Engineer: The target is a zinc finger CGNR domain-containing protein from Actinomycetes.

Target sequence: MDFSPYGGVGARLAAELANATPERLDAVVDAHYPAHELTHAEVWQLARWAQRLREVFTGPDRVELVNALLAESACRPYISCHDGKPPHLHYAQETDDLVTRIRGFTAAGLAHVVCEDAGRLGACGRAGCAEVFVDTSRNGLRRFCTTRCANRVYVAAYRARSGE

Starting minibinder: QNDGEILDDDTRAQIIVLALFVLGRLSKIEAKGPSGDELKAIDESKAALKQLIADIQALPEFTGKDLREAKEKILAIAAKFPGINPAHSKLN

Computed backbone of the complex, before any changes:
């Protein structure tokens, strides 16, 4: 995987898992690992992991939380050199089971974000929206999970100022 | 195992996740555009799973009997649909 700022695909997968309810985890995994059909045991393990990932986006103490995720993922980072690719970090073996691979990948992604700019881990600013996200925008000032949520807040604020 | 045994919150959550797992598989089948009769069966099964989840969440104590009965109901629903594999859904 190419290195990308703000934790790359690993951090974005962490946000997707954190936003998914257990019955939607198949869809998230299908998008990233299309040959794999989750078992109930895997759904259970990922659902528990997703709750931990979510805490990083919403809570204080991000370093402590991510260090716990790194420790629990049991990842052993190593430098991989694949044909035609520059050296890059891997966090789990290709032969590890999928849940182990996802744990290492997402924990490492969040670790990179926290080290680079923890403020890029965001929760939607619209009341009643529980979505979390990684802010990859140039200015790092994203406040909402989608334009739709932003527009709902902006329209409400405009009406409040105009006395409507 | 023991019908009278009081089970912890993790066990309660795990059986709820089993119900949600089956619900997710029903949603995948629904997305494939089933017949009207098949869609009705899917809708009824999803409603039953949602009700079971609510019932389990409302229990003041979660017992071995509750676990056994919930597992039986969930697996009976899964068995109605050939695309859902009960062996992958077993809870221990």
């Amino acid at each position: 995987m190419d290195f990308s700022p703000y934790g790359g695909v690993g951090a974005r997968l962490a946000a997707e898992l954190a936003n998914a309810t257990p019955e939607r985890l198949d869809a998230v995994v299908d998008a990233h690992y299309p040959a794999h059909e989750l078992t109930h045991a895997e759904v259970w393990q990922l659902a528990r992991w997703a709750q931990r990932l979510r805490e990083v986006f919403t809570g204080p103490d991000r370093v402590e939380l991510v260090n716990a995720l790194l420790a629990e993922s049991a990842c052993r980072p190593y430098i991989s050199c694949h044909d035609g690719k520059p050296p890059h970090l891997h966090y789990a073996q290709e032969t590890d089971d999928l849940v182990t691979r996802i744990r290492g990948f997402t924990a490492a992604g969040l670790a990179h974000v926290v080290c680079e700019d923890a403020g890029r881990l965001g929760a939607c600013g619209r009341a009643g929206c529980a979505e979390v996200f990684v802010d990859t925008s140039r200015n790092g000032l994203r406040r909402f999970c989608t334009t739709r949520c932003a527009n709902r807040v902006y329209v409400a604020a405009y009406r409040a100022r105009s006395g409507e | 195992q023991n019908d009278g045994e009081i089970l912890d919150d993790d066990t309660r959550a795990q059986i709820i996740v089993l119900a949600l797992f089956v619900l997710g598989r029903l949603s995948k089948i629904e997305a494939k555009g089933p017949s009207g009769d098949e869609l009705k069966a899917i809708d009824e099964s999803k409603a039953a799973l949602k009700q079971l989840i609510a019932d389990i969440q409302a229990l003041p104590e979660f017992t071995g009997k509750d676990l056994r009965e919930a597992k039986e109901k969930i697996l009976a629903i899964a068995a109605k649909f050939p695309g859902i594999n009960p062996a992958h859904s077993k809870l221990n």

Analyst: All structures and outcomes here are computed predictions rather than measurements, and real binding may differ.

Engineer: The first round is F21H. The binder's Phe21, in its first helix, rests against target Thr39, His40 and Val43. Is the variant a poorer binder than our baseline, the starting design?

Analyst: Yes, it is predicted to be far poorer, and no reliable binding arrangement emerges. Histidine is smaller and more polar, so it probably covers that patch less well.

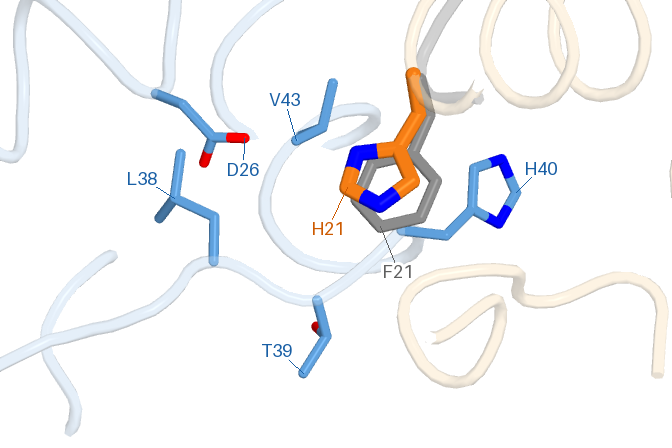
F21H overlaid on the earlier pose near target Thr39, His40 and Val43, with the old side chain gray, the new one orange and target residues blue. In every panel, a dashed line is a polar contact in that particular model; the text goes by what most predictions agree on, which may be fewer bonds.

Engineer: On the same helix, Arg25 forms salt bridges with target Asp26 and Glu37, leans on Glu37 and hydrogen-bonds to the Leu38 backbone. Can R25H out-bind the baseline?

Analyst: No, it falls far short in the prediction, and its placement is uncertain. Short and mostly neutral, histidine seems ill suited to these acidic partners.

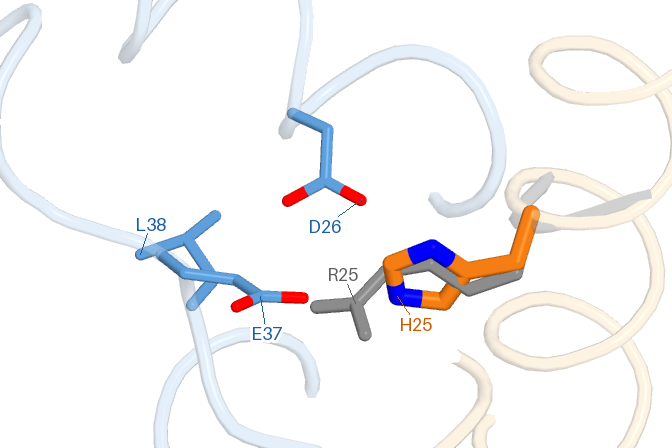
R25H overlaid on the earlier pose, beside target Asp26, Glu37 and Leu38.

Engineer: R25Q replaces that same salt-bridging arginine. Does the variant lose or gain affinity?

Analyst: It loses a great deal of predicted affinity, with no dependable pose. Glutamine can donate hydrogen bonds but has no charge, which suggests that polarity alone is insufficient.

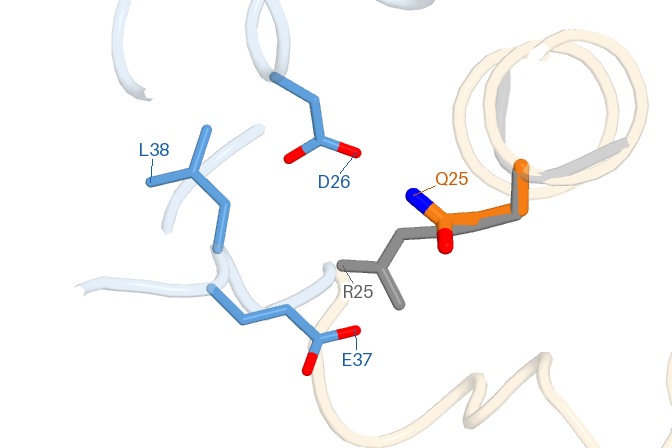
R25Q superimposed on the earlier pose, with target Asp26, Glu37 and Leu38.

Engineer: Further along the helix, binder Lys28 makes a salt bridge with target Asp30. Is K28Y an upgrade?

Analyst: No, it's a large predicted downgrade, leaving the binder's position unclear. Tyrosine cannot supply the positive charge that Asp30 presumably favors.

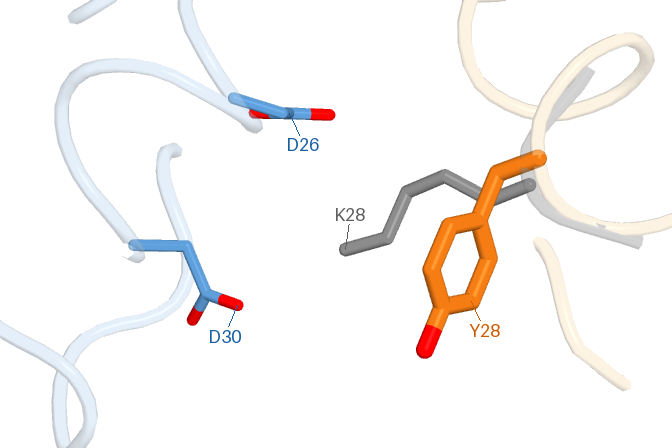
K28Y beside target Asp26 and Asp30.

Engineer: F21I removes the binder's ring from target Thr39, His40 and Val43. Does it impair binding?

Analyst: Yes, modelled binding is badly impaired, and no trustworthy contacts can be read. Isoleucine is hydrophobic too, so the broad, flat shape of phenylalanine probably matters.

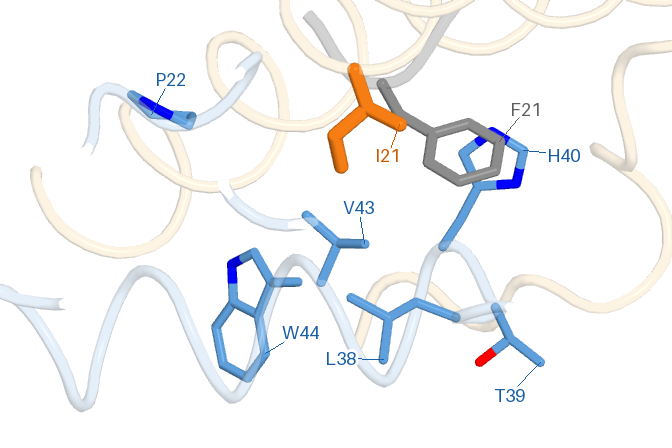
F21I among target residues including Thr39, His40 and Val43.

Engineer: R25Y puts tyrosine where the binder's arginine reaches target Asp26, Glu37 and Leu38. Is this a poorer binder than the baseline?

Analyst: Yes, it is expected to be much poorer. The complex is left uncertain, plausibly because a rigid, neutral ring cannot pair with the acids as arginine does.

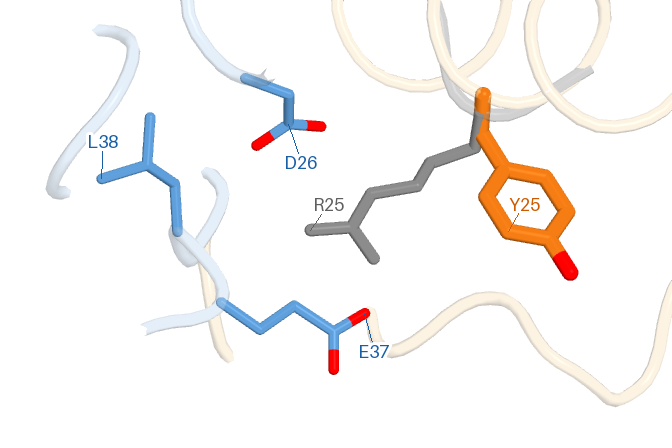
R25Y laid onto the earlier pose, near target Asp26, Glu37 and Leu38.

Engineer: Earlier in the helix, binder Gln14 lies against target Trp44. Can Q14L out-bind the baseline?

Analyst: No, its predicted binding falls short. Leucine still touches Trp44, but the salt bridge from binder Lys28 to target Asp30 disappears. That distant loss may reflect a shift in how the helix sits.

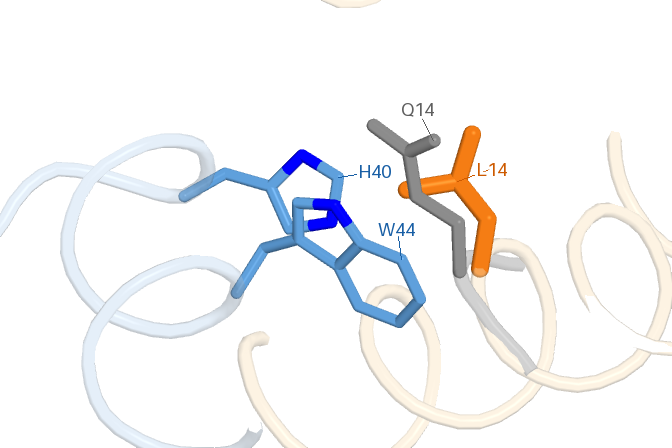
Q14L with target His40 and Trp44.

Engineer: Binder Val17, mid-helix, nestles among target Pro22, Val43 and Trp44. Does V17L lose or gain affinity?

Analyst: It loses heavily in the prediction, and no convincing docked arrangement appears. The space probably fits compact valine too closely to accept a longer side chain.

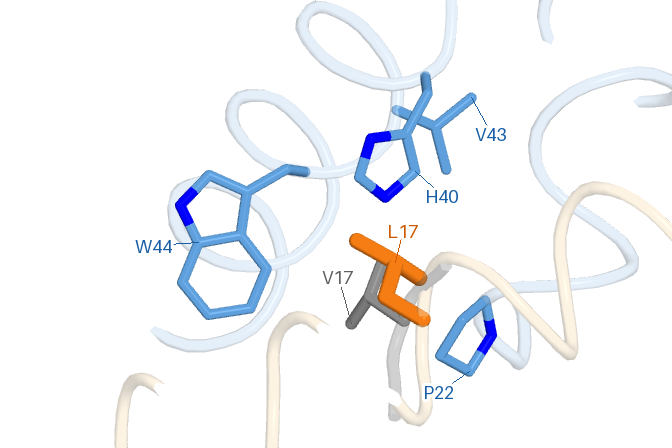
V17L amid target Pro22, His40, Val43 and Trp44.

Engineer: Ser89, in a loop near the binder's C-terminus, only grazes target His40. Is S89G an upgrade?

Analyst: No, it's predicted to be a sideways move. Glycine makes no lasting contact, and the serine apparently contributes little. The starting design remains the baseline.

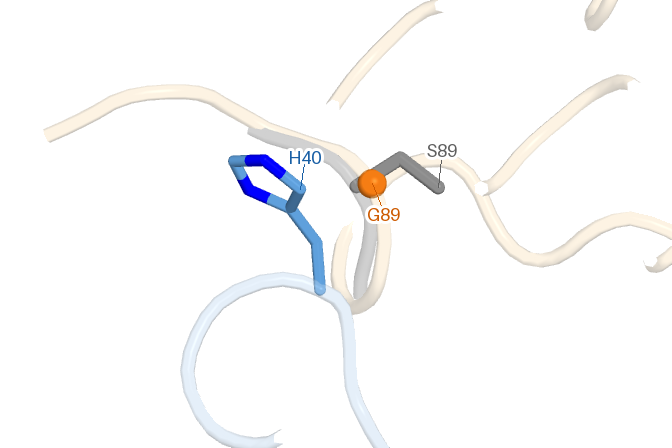
S89G near target His40.

Engineer: Its loop neighbor, Lys90, has no consistent contact with the target. Does K90G impair binding?

Analyst: No, it improves predicted binding, and K90G joins the baseline. Gly90 has no regular partner either, but binder His88 now settles against target Glu37. Glycine's backbone freedom may let the loop approach the target.

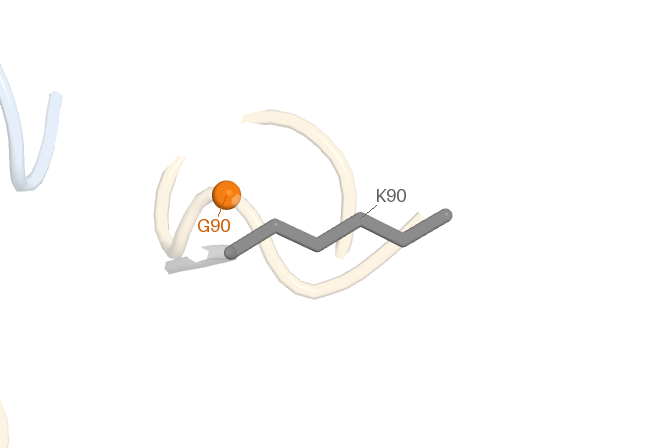
K90G, with no target residue close enough to be drawn.

Engineer: Back in the binder's first helix, Leu18 touches target His40. Is the L18F variant a poorer binder than the new baseline?

Analyst: No, it is modelled as roughly equivalent. Phenylalanine meets the same histidine, and its extra bulk seems to add nothing. Leu18 stays.

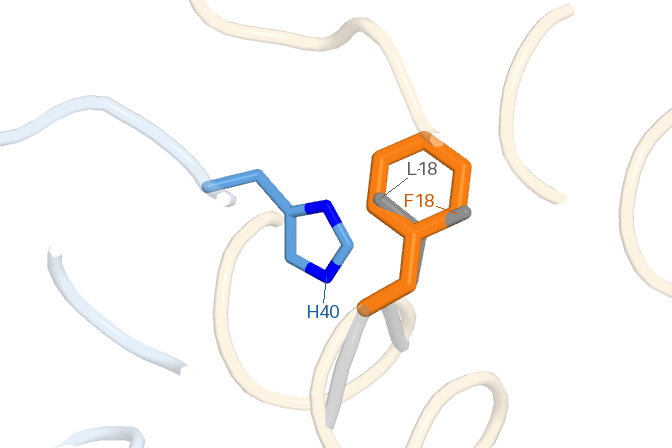
L18F beside target His40.

Engineer: R25W swaps out the arginine that engages target Asp26, Glu37 and the Leu38 backbone. Can it out-bind the baseline?

Analyst: No, computed binding falls far short, with no well-defined placement. Tryptophan's large surface is apparently no substitute for a positive charge.

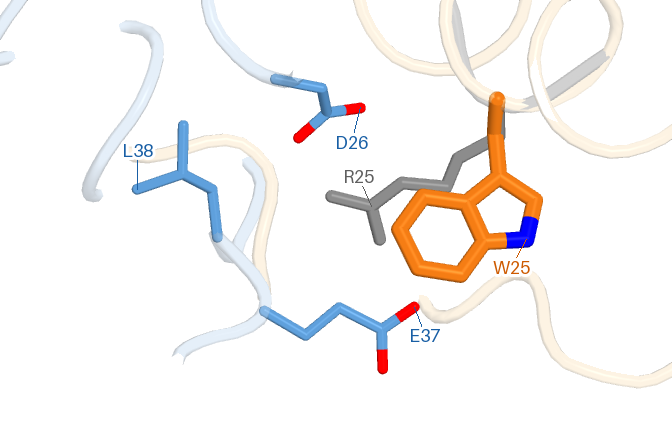
R25W overlaid on the earlier pose, with target Asp26, Glu37 and Leu38.

Engineer: Leu20, in the binder's first helix, sits against Pro22 and Glu23 on a target helix. Does L20F lose or gain affinity?

Analyst: It loses predicted affinity. Phenylalanine keeps both partners, so the contacts don't explain the drop, although a stiff ring may fit less comfortably.

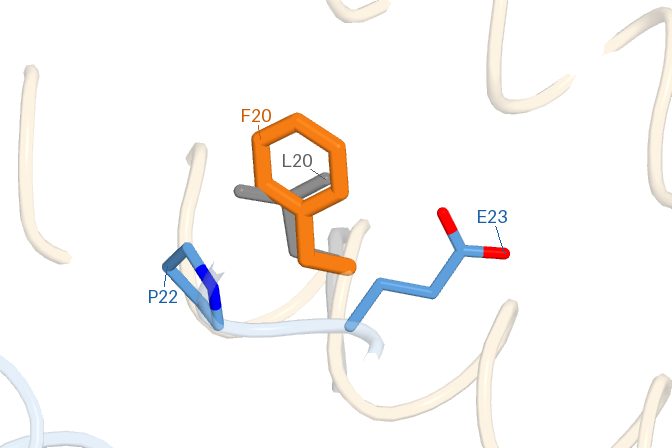
L20F next to target Pro22 and Glu23.

Engineer: In the current baseline, binder Val17 contacts target Pro22 and Trp44. Is V17M an upgrade?

Analyst: No, it's a steep downgrade in the prediction. Methionine retains both contacts and also reaches target Ala47. Taken with V17L, this suggests that longer side chains spoil the close fit, even when they touch more residues.

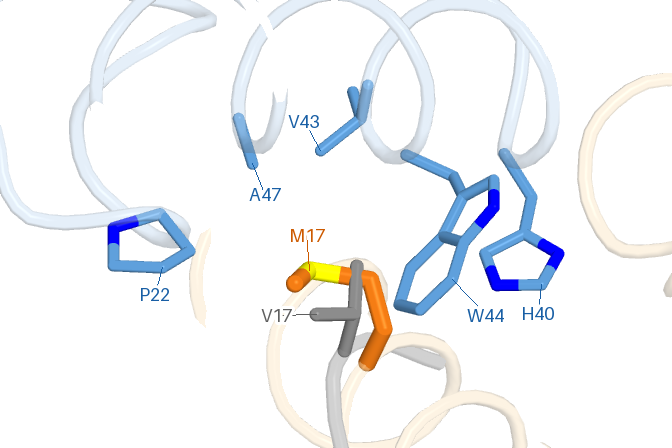
V17M among target residues including Pro22, Trp44 and Ala47.

Engineer: L20P replaces the binder leucine lying against target Pro22 and Glu23. Does it impair binding?

Analyst: Yes, predicted binding is severely impaired, and the binder cannot be placed reliably. Proline lacks the backbone hydrogen-bond donor a helix needs, so it probably distorts the one carrying most of the interface.

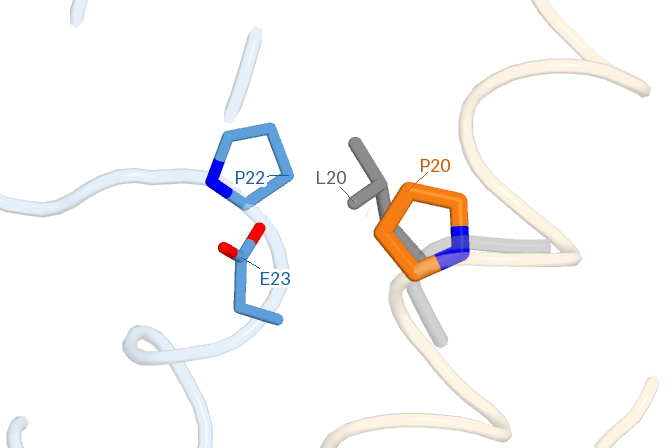
L20P with target Pro22 and Glu23.

Engineer: One helical turn along, binder Leu23 touches target Glu23. Is the L23I variant a poorer binder than the baseline?

Analyst: No, it is predicted to be better, so L23I is carried forward with K90G. Isoleucine touches the same glutamate, leaving the gain unexplained by contacts. Its different branching may sit better against that side chain's carbon stem.

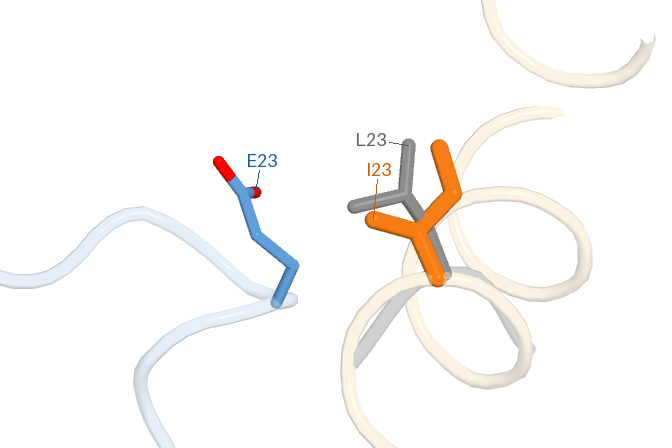
L23I beside target Glu23.

Engineer: R25K changes the binder arginine that bridges target Asp26 and Glu37 and hydrogen-bonds to the Leu38 backbone. Can it out-bind the baseline?

Analyst: Yes, in the prediction it can, and R25K is kept. Lysine gives up Glu37 but lies against Asp26, retaining that salt bridge and the Leu38 hydrogen bond. Given how histidine, glutamine, tyrosine and tryptophan fare, a positive charge on a flexible chain seems to matter more than bridging both acids.

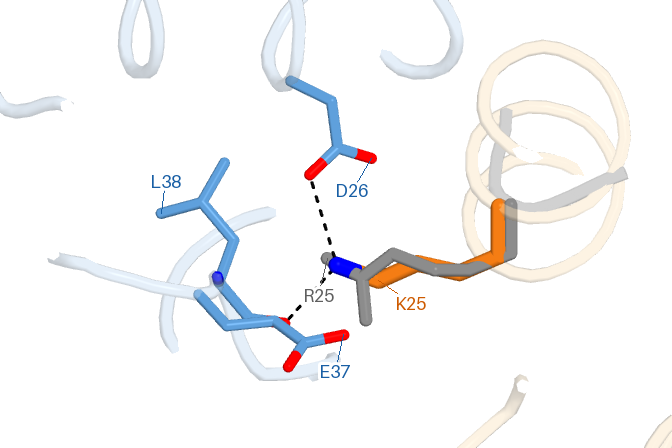
R25K with target Asp26, Glu37 and Leu38.

Engineer: S89H replaces the binder's loop serine, which just brushes target His40. Does it lose or gain affinity?

Analyst: Neither, as predicted affinity is about the same, so Ser89 stays. His89 finds no stable partner, while binder His88 loses its contact with target Thr39 and its backbone hydrogen bond with His40. The tie suggests those interactions are not decisive.

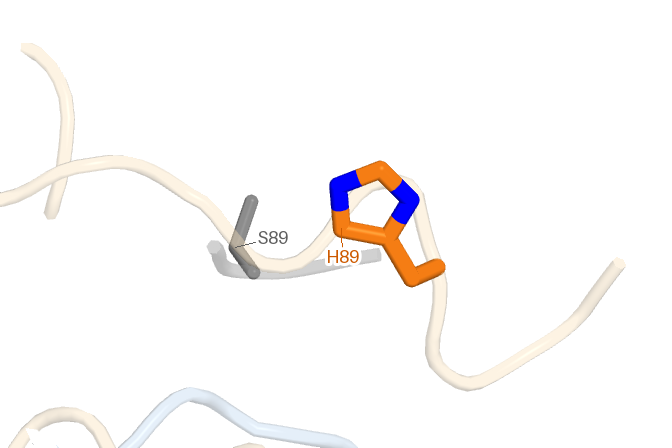
S89H, with the old binder laid onto the new pose and no target residue near enough to be drawn.

Engineer: Which design is best overall?

Analyst: The one carrying L23I/R25K/K90G, which has a confidently modelled interface and is predicted to bind far better than the start.

Final sequence: QNDGEILDDDTRAQIIVLALFVIGKLSKIEAKGPSGDELKAIDESKAALKQLIADIQALPEFTGKDLREAKEKILAIAAKFPGINPAHSGLN

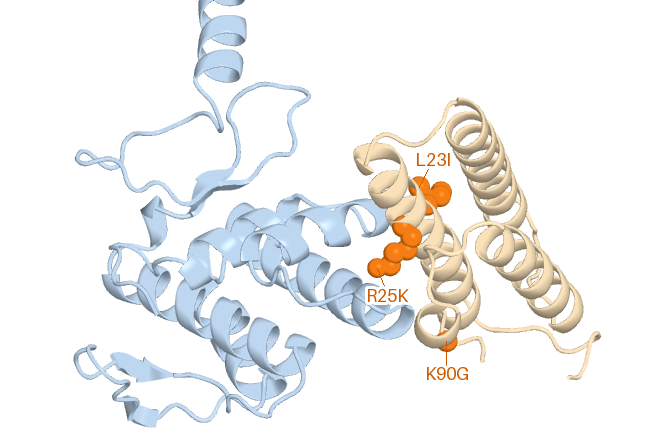
The whole final complex, with the target pale blue, the binder pale orange and the side chains that differ from the start as orange spheres.

Engineer: What does this target want from a binder?

Analyst: The predictions favor an unbroken helix that combines closely fitted hydrophobic side chains with positive charges. On the binder, position 17 suits compact valine against target Val43 and Trp44, and position 21 suits phenylalanine over target Thr39, His40 and Val43. Binder positions 25 and 28 favor flexible, positive side chains facing target Asp26 and Asp30, with lysine ahead of arginine at 25.

Around that core, binder Gln14 is preferred to leucine beside target Trp44, while binder Leu20 and Ile23 suit the surface around target Glu23. Binder position 18 accepts leucine or phenylalanine. In the binder's terminal loop, position 89 is tolerant and glycine is favored at 90, perhaps for its flexibility.

The predictions argue against lengthening the binder's Val17, trading its Phe21 for something smaller, removing the charge at 25 or 28, and putting phenylalanine or especially proline at 20.